The target is a PRD domain-containing protein from Liquorilactobacillus.

Target sequence: MLKPENVMDKRNLEVNLVRNFTVERVLGTLTILDARTVLRAIDRFIEKYEHVSGFTLNNQSRVALYVHISALVERLIRNEPMTSYTNISKLQASKAEELRQIKTAFSVIENLYSVKIPMTEIAYIFELLEKTRV

Starting minibinder sequence: MSEEEENSIDLILVLDFALMLDRFIDEIQAGADAGGVVSDEDIETLEFAMRDVAEFAKDNPKAKKEFIKFLKKVKKKGIDVDPVFELLKKQ

Backbone model:
């Protein structure tokens, strides 16, 4: 006889599969990047970040990261990074280790696409991660 | 935006999503105008994506305002966005 938690586990897997499929289809509109390749690269970024930070990201947080980082990488390839972040010096002084962890985790994406992420864009990723951590 | 960094990232997220969704909708529309069939997968993709954006936007007034503008644009294209508006009203 199947246990109730086995039924709930199966339903959770189905919801996650639908969301992952949905994100891949939306990212199919990217103009430079291959959606599957960049999704895998972002998964590696997330895995590294979770390892070094000790935080866990929920599925909705992952979707936001997929969309934002994909758009970010295309801007970096076009040499169009955001150039300003309010109070960047204050953030660097108070959150140096957190920013370093993001930069370290992002290296897989920098290497794959031959781009360099500036501190301004790391700061926006930091704010996204702060909103999405559990 | 001059005061809160969270407002900046919430707005950026809405703009990122809206850009990609707007292009996705245009591709669906172009296919339909050429005599193609709009698939159930395309409609489901739009619904899930817009609900995800609503969850990020609903607690930030500036991001919510920009997302509502996007939803009105989508509604003019004939897509039912009323369920997404209901998520935004729950705030």
């Amino acid at each position: 006889m199947l246990k109730p938690e086995n039924v709930m586990d199966k339903r959770n897997l189905e919801v996650n599969l639908v969301r992952n499929f949905t994100v891949e289809r939306v990212l199919g509109t990217l103009t430079i990047l291959d959606a599957r390749t960049v999704l895998r690269a972002i998964d590696r970024f997330i895995e590294k970040y979770e390892h070094v930070s000790g935080f866990t990201l929920n599925n909705q947080s992952r979707v936001a990261l997929y969309v934002h980082i994909s758009a970010l990488v295309e801007r970096l390839i076009r040499n169009e990074p955001m150039t300003s972040y309010t109070n960047i010096s204050k953030l660097q002084a108070s959150k140096a280790e957190e920013l370093r962890q993001i930069k370290t985790a992002f290296s897989v994406i920098e290497n794959l696409y031959s781009v360099k992420i500036p501190m301004t864009e790391i700061a926006y990723i930091f704010e996204l991660l702060e909103k999405t951590r559990v | 935006m001059s005061e809160e960094e969270e407002n900046s990232i919430d707005l950026i997220l809405v703009l990122d999503f809206a850009l990609m969704l707007d292009r996705f909708i245009d591709e669906i529309q172009a296919g339909a105008d050429a005599g193609g069939v709009v698939s159930d997968e395309d409609i489901e993709t739009l619904e899930f994506a817009m609900r995800d954006v609503a969850e990020f936007a609903k607690d930030n007034p500036k991001a919510k305002k920009e997302f509502i503008k996007f939803l009105k644009k989508v509604k003019k294209k004939g897509i039912d966005v009323d369920p997404v508006f209901e998520l935004l009203k729950k705030q």

Every structure and outcome here is a computational prediction about the binding interface, with nothing measured in the laboratory.

We begin with a mutant carrying I9L and T45I, and the modelled interface deteriorates sharply. In the starting design, Ile9 in the binder's first helix packs against target Tyr124, Glu127 and Leu128. Thr45, in the second helix, rests on target Thr22 and hydrogen bonds to Arg25, which isoleucine's side chain cannot do. The mutant has no reliable placement on the target, and we cannot say which substitution is responsible.

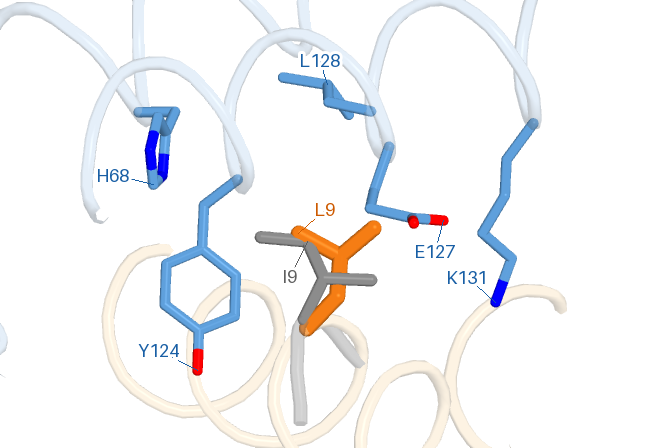
I9L beside target His68, Tyr124, Glu127, Leu128 and Lys131, with the old side chain gray, the new one orange and target residues blue. Here and below, any dashes link polar atoms that lie close in one sampled model; a bond that most other predictions lack is treated as absent in the text.

Combining I9T, L13E, D16N and E41S also brings a severe deterioration. Binder Leu13 normally packs on target Ala64 and Leu128, Asp16 hydrogen bonds to target His68, and Glu41 lies against target Phe21. Now no dependable pose emerges. Putting polar groups at the hydrophobic positions 9 and 13 is a plausible cause, though none of the substitutions is isolated.

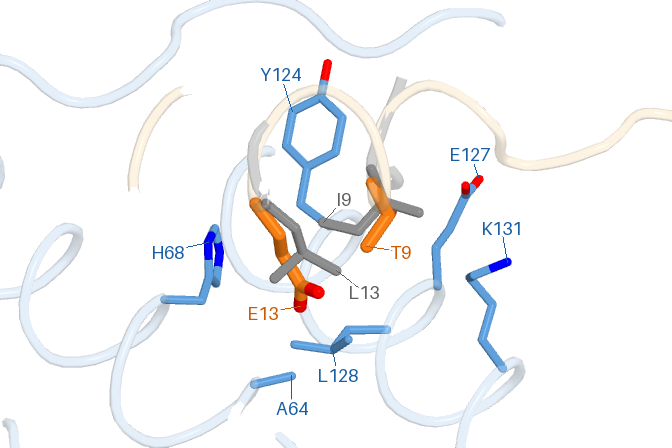
I9T and L13E laid onto the earlier pose, near target Ala64, His68, Tyr124 and Leu128.

With L21Y alone, the modelled interface deteriorates badly. Binder Leu21 packs against target Val26, whereas the tyrosine mutant cannot be placed with confidence. A long ring ending in a hydroxyl may not fit where a compact hydrocarbon sits.

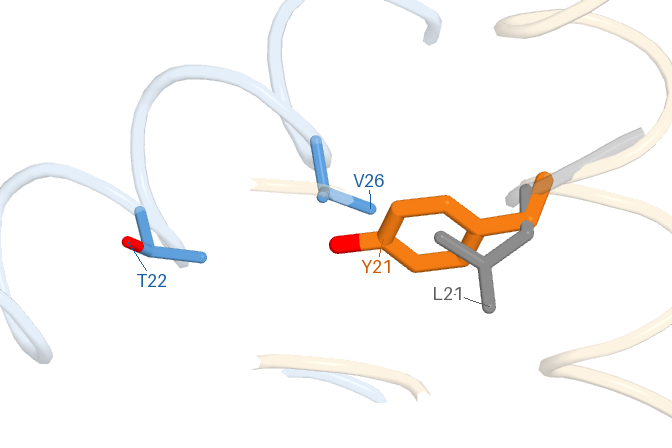
L21Y laid onto the earlier pose, with target Thr22 and Val26.

Now take M20L, which improves the modelled interface. Met20, in the binder's first helix, reaches target Val26, Leu27, Val67 and Ala71. Leucine keeps only Val26, while the backbone of binder Ile9 gains a hydrogen bond to target Glu127. The local contacts do not explain the improvement, although the shorter side chain might let the helix settle differently. This mutant becomes our working design.

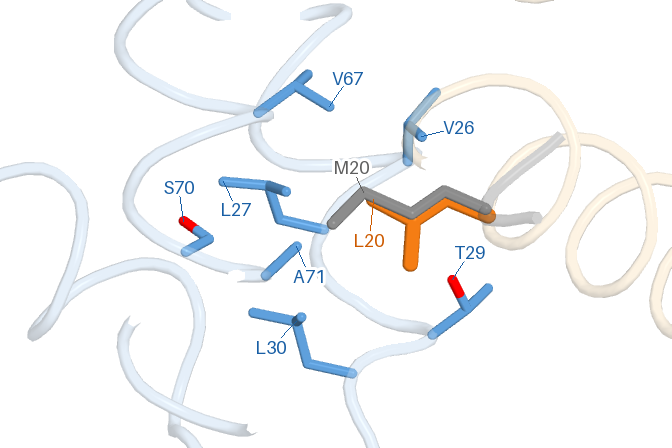
M20L among target residues including Val26, Leu27, Val67 and Ala71.

D42H makes the modelled interface deteriorate steeply. Asp42, in the binder's second helix, forms a salt bridge with target Arg25, and histidine finds no lasting contact. Binder Phe56 gains packing on target Gln60, but Glu41 leaves target Phe21. The negative charge facing the arginine appears to matter.

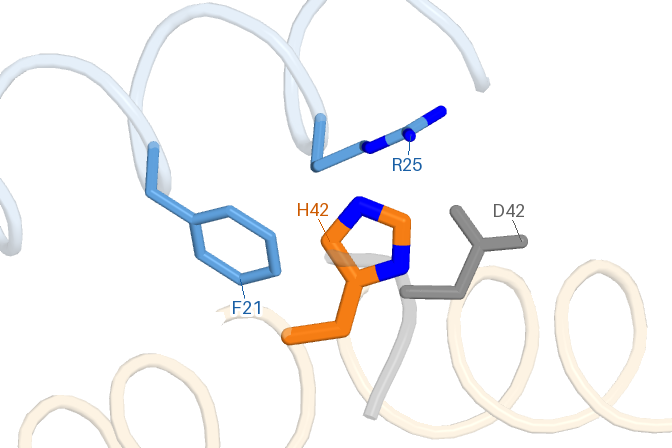
D42H with target Phe21 and Arg25.

For I9M together with D42E, the result is a large deterioration. Binder Ile9 by now packs on target His68 as well as Tyr124, Glu127 and Leu128, and Asp42 still pairs with target Arg25. The substitutions preserve hydrophobicity and charge, respectively, yet leave no trustworthy pose. Side-chain length or shape may be critical at either site.

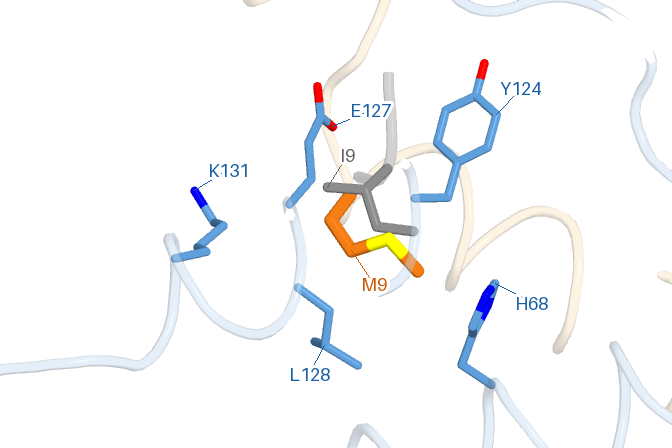
I9M beside target His68, Tyr124, Glu127, Leu128 and Lys131.

When we introduce L13A, the modelled interface deteriorates. Binder Leu13 lies against target Ala64, His68 and Leu128, and alanine holds none of them steadily. Binder Ile9 picks up target Lys131, but that apparently does not make up for the lost hydrophobic bulk.

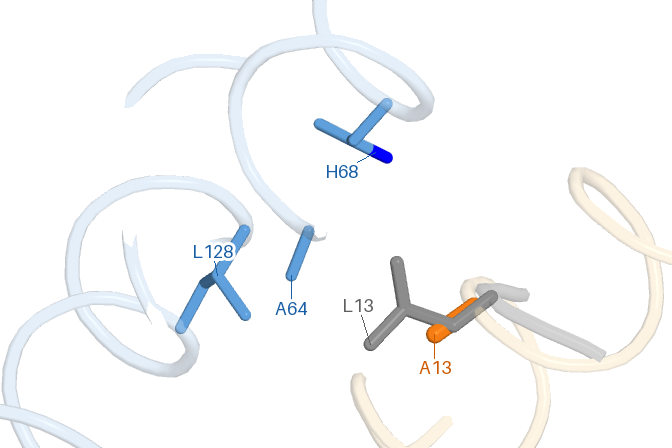
L13A with target Ala64, His68 and Leu128.

The pair E6G and A49M improves the modelled interface greatly. Glu6, in the binder's opening loop, has no stable contact, and glycine only brushes target Thr86. In the second helix, Ala49 just grazes target Val26, while methionine packs against it. Binder Phe24 also gains target Val26 and Phe48 trades target Val18 for Arg19, while binder Leu20 and Glu41 lose their packing. Filling space beside Val26 is an attractive explanation, but the glycine may contribute too. Both substitutions enter the working design.

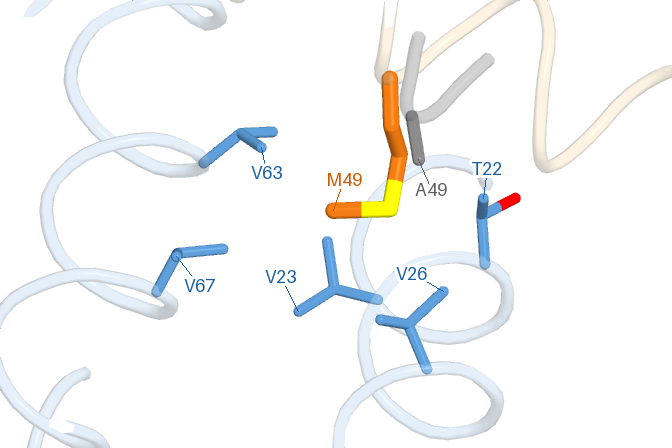
A49M facing target Thr22, Val23, Val26, Val63 and Val67.

N7M leaves the modelled interface essentially unchanged. Asn7, in the same binder loop, lightly touches target Met82 and Tyr124. The mutant hydrogen bonds to Tyr124 through the backbone at position 7, and to target Thr86 through that of binder Gly6. Such bonds in a probably mobile loop may be worth little, and Asn7 stays.

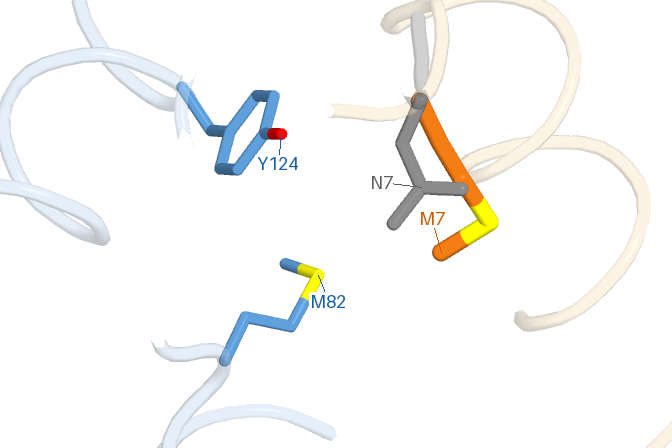
N7M near target Met82 and Tyr124.

Next come S2N, F17M, F24M and D52N, and the modelled interface improves. Binder position 2 makes no steady contact before or after. Where binder Phe17 covers target Val63, Ala64 and Val67, methionine keeps just Val67, and at position 24 methionine keeps target Arg25 but gives up Val26. Binder Asp52 only skims target Gln60 and Val63, whereas asparagine hydrogen bonds to the Gln60 backbone and packs on Val63. Its amide can donate to a backbone carbonyl, as a carboxylate cannot.

Nearby, binder Leu20 regains target Val26 and makes a backbone hydrogen bond to Thr29, and binder Glu27 forms a salt bridge with target Arg25. We cannot credit any single substitution, and all four pass into the working design.

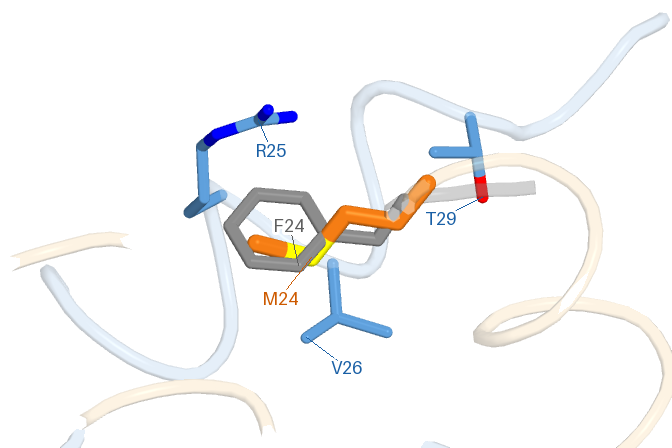
F24M with target Arg25, Val26 and Thr29.

With M17W, the modelled interface deteriorates. Tryptophan extends the binder's contact from target Val67 to Val63 and Ala64, and binder Leu20 gains target Leu30, so lost contacts are not the explanation. Phenylalanine covered the same patch in earlier designs, and the larger indole may simply fit it less comfortably.

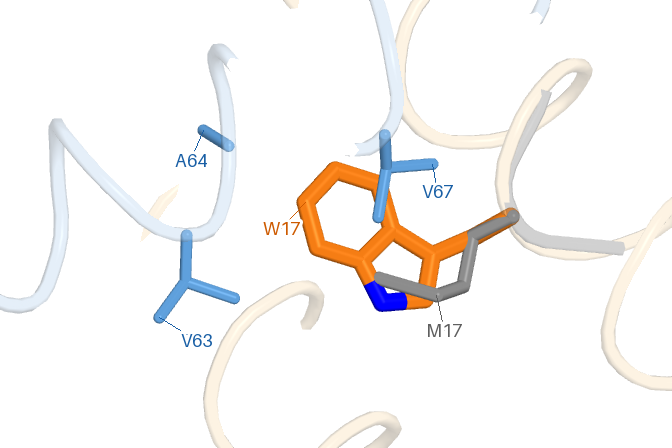
M17W against target Val63, Ala64 and Val67.

A mutant carrying D16W, L20Q, R23L and E55N deteriorates drastically at the modelled interface. In the working design, binder Asp16 hydrogen bonds to target His68, Leu20 packs on target Val26, Arg23 bonds to the backbone of target Thr29, and Glu55 rests on target Gln60. The mutant has no credible pose. It removes hydrogen-bonding side chains at 16 and 23 and puts an amide by a hydrophobic surface at 20, and any of these could be costly.

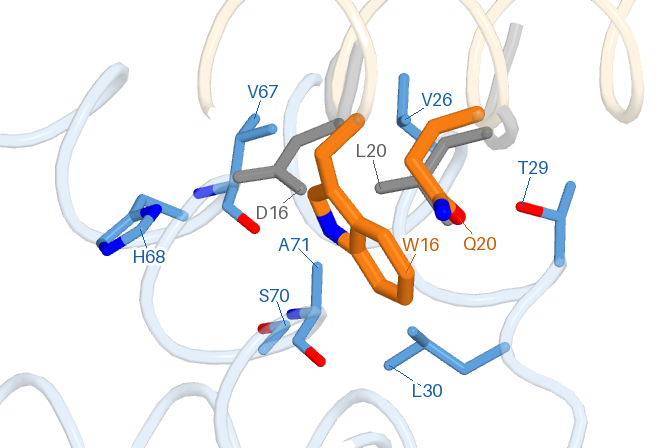
D16W and L20Q laid onto the earlier pose, near target Val26, Thr29, His68 and Ala71.

After E5D, the modelled interface is about the same. Neither acid holds on to the target from this position in the binder's loop, and the loss of packing between binder Leu13 and target His68 has little apparent effect. We keep Glu5.

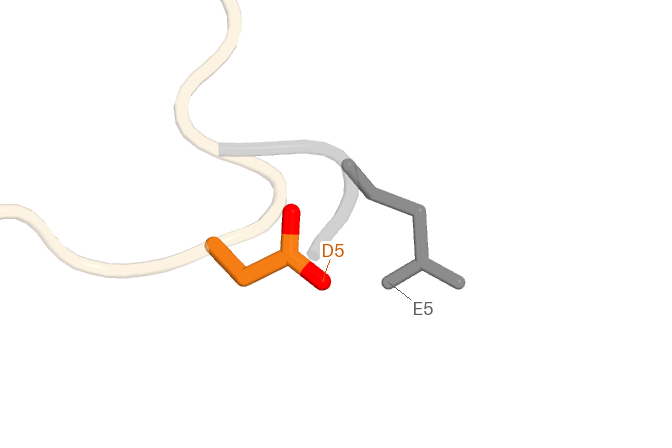
E5D with the old binder laid onto the new pose and no target residue close enough to draw.

E4L and E5D together produce a major deterioration. Binder Glu4 has no stable partner, but leucine packs on target Tyr85, while position 5 remains free. The pose shifts, and binder Leu13, Thr45 and Glu55 lose their packing on target His68, Arg25 and Gln60, respectively. Since E5D alone is neutral, leucine is the likely cause, perhaps by drawing the binder toward a peripheral contact.

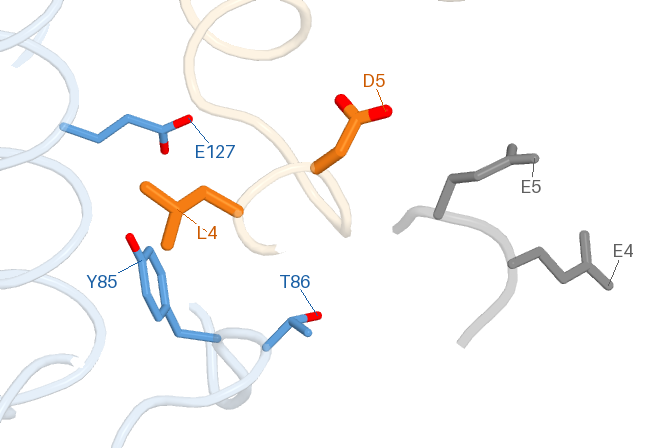
E4L and E5D with the old binder laid onto the new pose, near target Tyr85, Thr86 and Glu127.

The modelled interface deteriorates with L13T. Threonine only grazes target Ala64 and Leu128 and no longer reaches His68. The backbone bond from binder Ile9 to target Glu127 goes too, as does the packing of binder Glu55 and Phe56 on target Gln60. Like alanine, threonine seems too short to fill leucine's place.

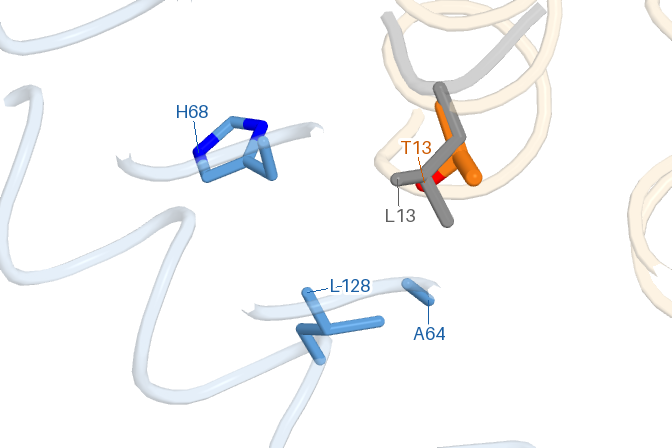
L13T with target Ala64, His68 and Leu128.

M49Y causes the modelled interface to deteriorate heavily. Binder Met49 now packs on target Thr22, Val26 and Val63, and tyrosine adds Val23 and Val67. But binder Phe48 loses target Thr22, and Leu13 trades target His68 for Val67. The rigid ring may displace its neighbours and bury a hydroxyl among valines, where flexible methionine can adapt.

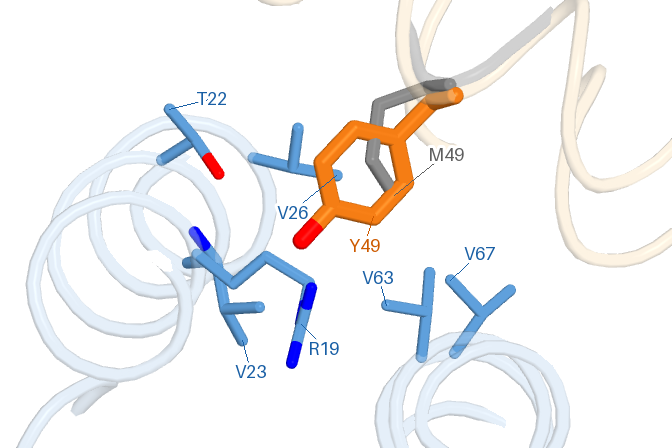
M49Y among target Arg19, Thr22, Val23, Val26, Val63 and Val67.

With I28V, we get a large deterioration. Ile28, in the binder's first helix, only brushes target Arg25, and valine makes no steady contact. Binder Leu21 loses target Val26 and Met24 loses target Arg25, while binder Arg23 exchanges its bond to the target's Thr29 backbone for a salt bridge with Glu74. The direct contact hardly explains this, so Ile28 may help hold this end of the helix in position.

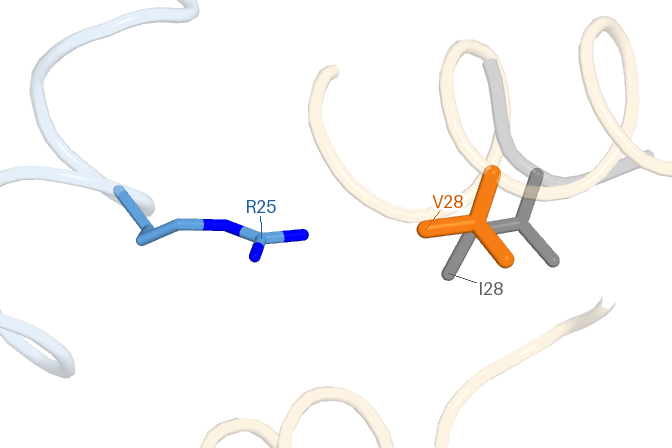
I28V near target Arg25.

L21R makes the modelled interface deteriorate severely. Binder Leu21 packs on target Val26, and with arginine there is no convincing pose. As with tyrosine, a longer side chain with a polar tip appears ill suited to this hydrophobic spot.

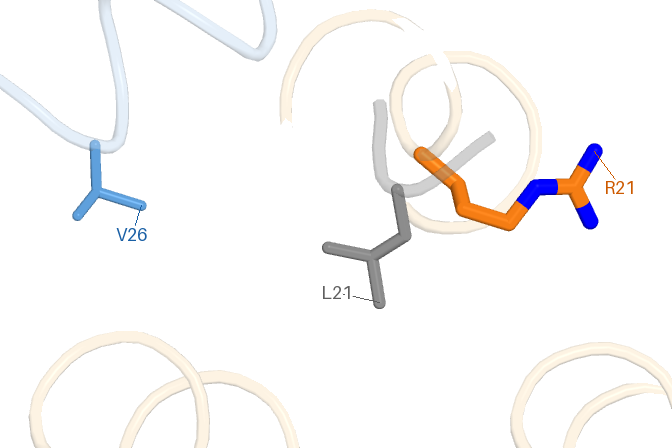
L21R laid onto the earlier pose, beside target Val26.

The best design overall therefore carries S2N, E6G, F17M, M20L, F24M, A49M and D52N. Its modelled interface is greatly improved over the start and is predicted with confidence.

Final sequence: MNEEEGNSIDLILVLDMALLLDRMIDEIQAGADAGGVVSDEDIETLEFMMRNVAEFAKDNPKAKKEFIKFLKKVKKKGIDVDPVFELLKKQ

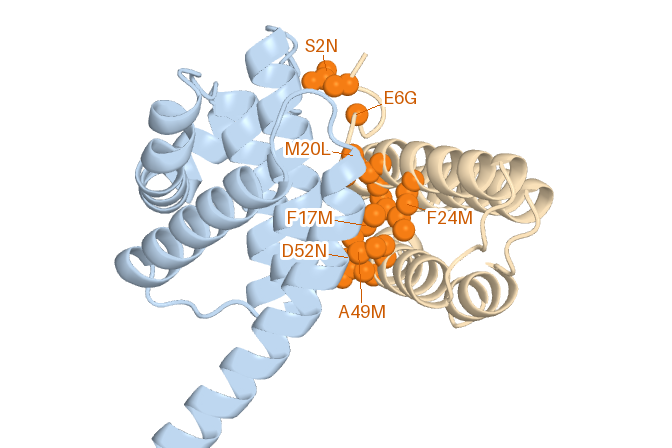
The final complex, with the target pale blue, the binder pale orange and side chains that differ from the start as orange spheres.

So what does this target want? The predictions favor well-fitted hydrophobic side chains across two helices. Binder Ile9, Ile12 and Leu13 cover the target surface around Tyr124 and Leu128, with leucine preferred over shorter residues at 13. Binder Met17, Leu20, Leu21 and Met49 cover the patch formed by target Val26, Val63 and Val67, flanked by binder Phe48 and Phe56. Ile28 is worth keeping despite its slight contact.

Around this core, the predictions favor matched polar partners, most clearly binder Asp42 opposite target Arg25. The best design also pairs binder Glu27 with that arginine, Asp10 with target Lys131 and Asp16 with target His68, while binder Arg23 and Asn52 bond to the target backbone, though these are not tested singly. The predictions argue against tryptophan at binder position 17, tyrosine at 49, long polar-tipped residues at 21 and probably leucine at 4. Touching more of this target helps the modelled interface only when the side chain fits.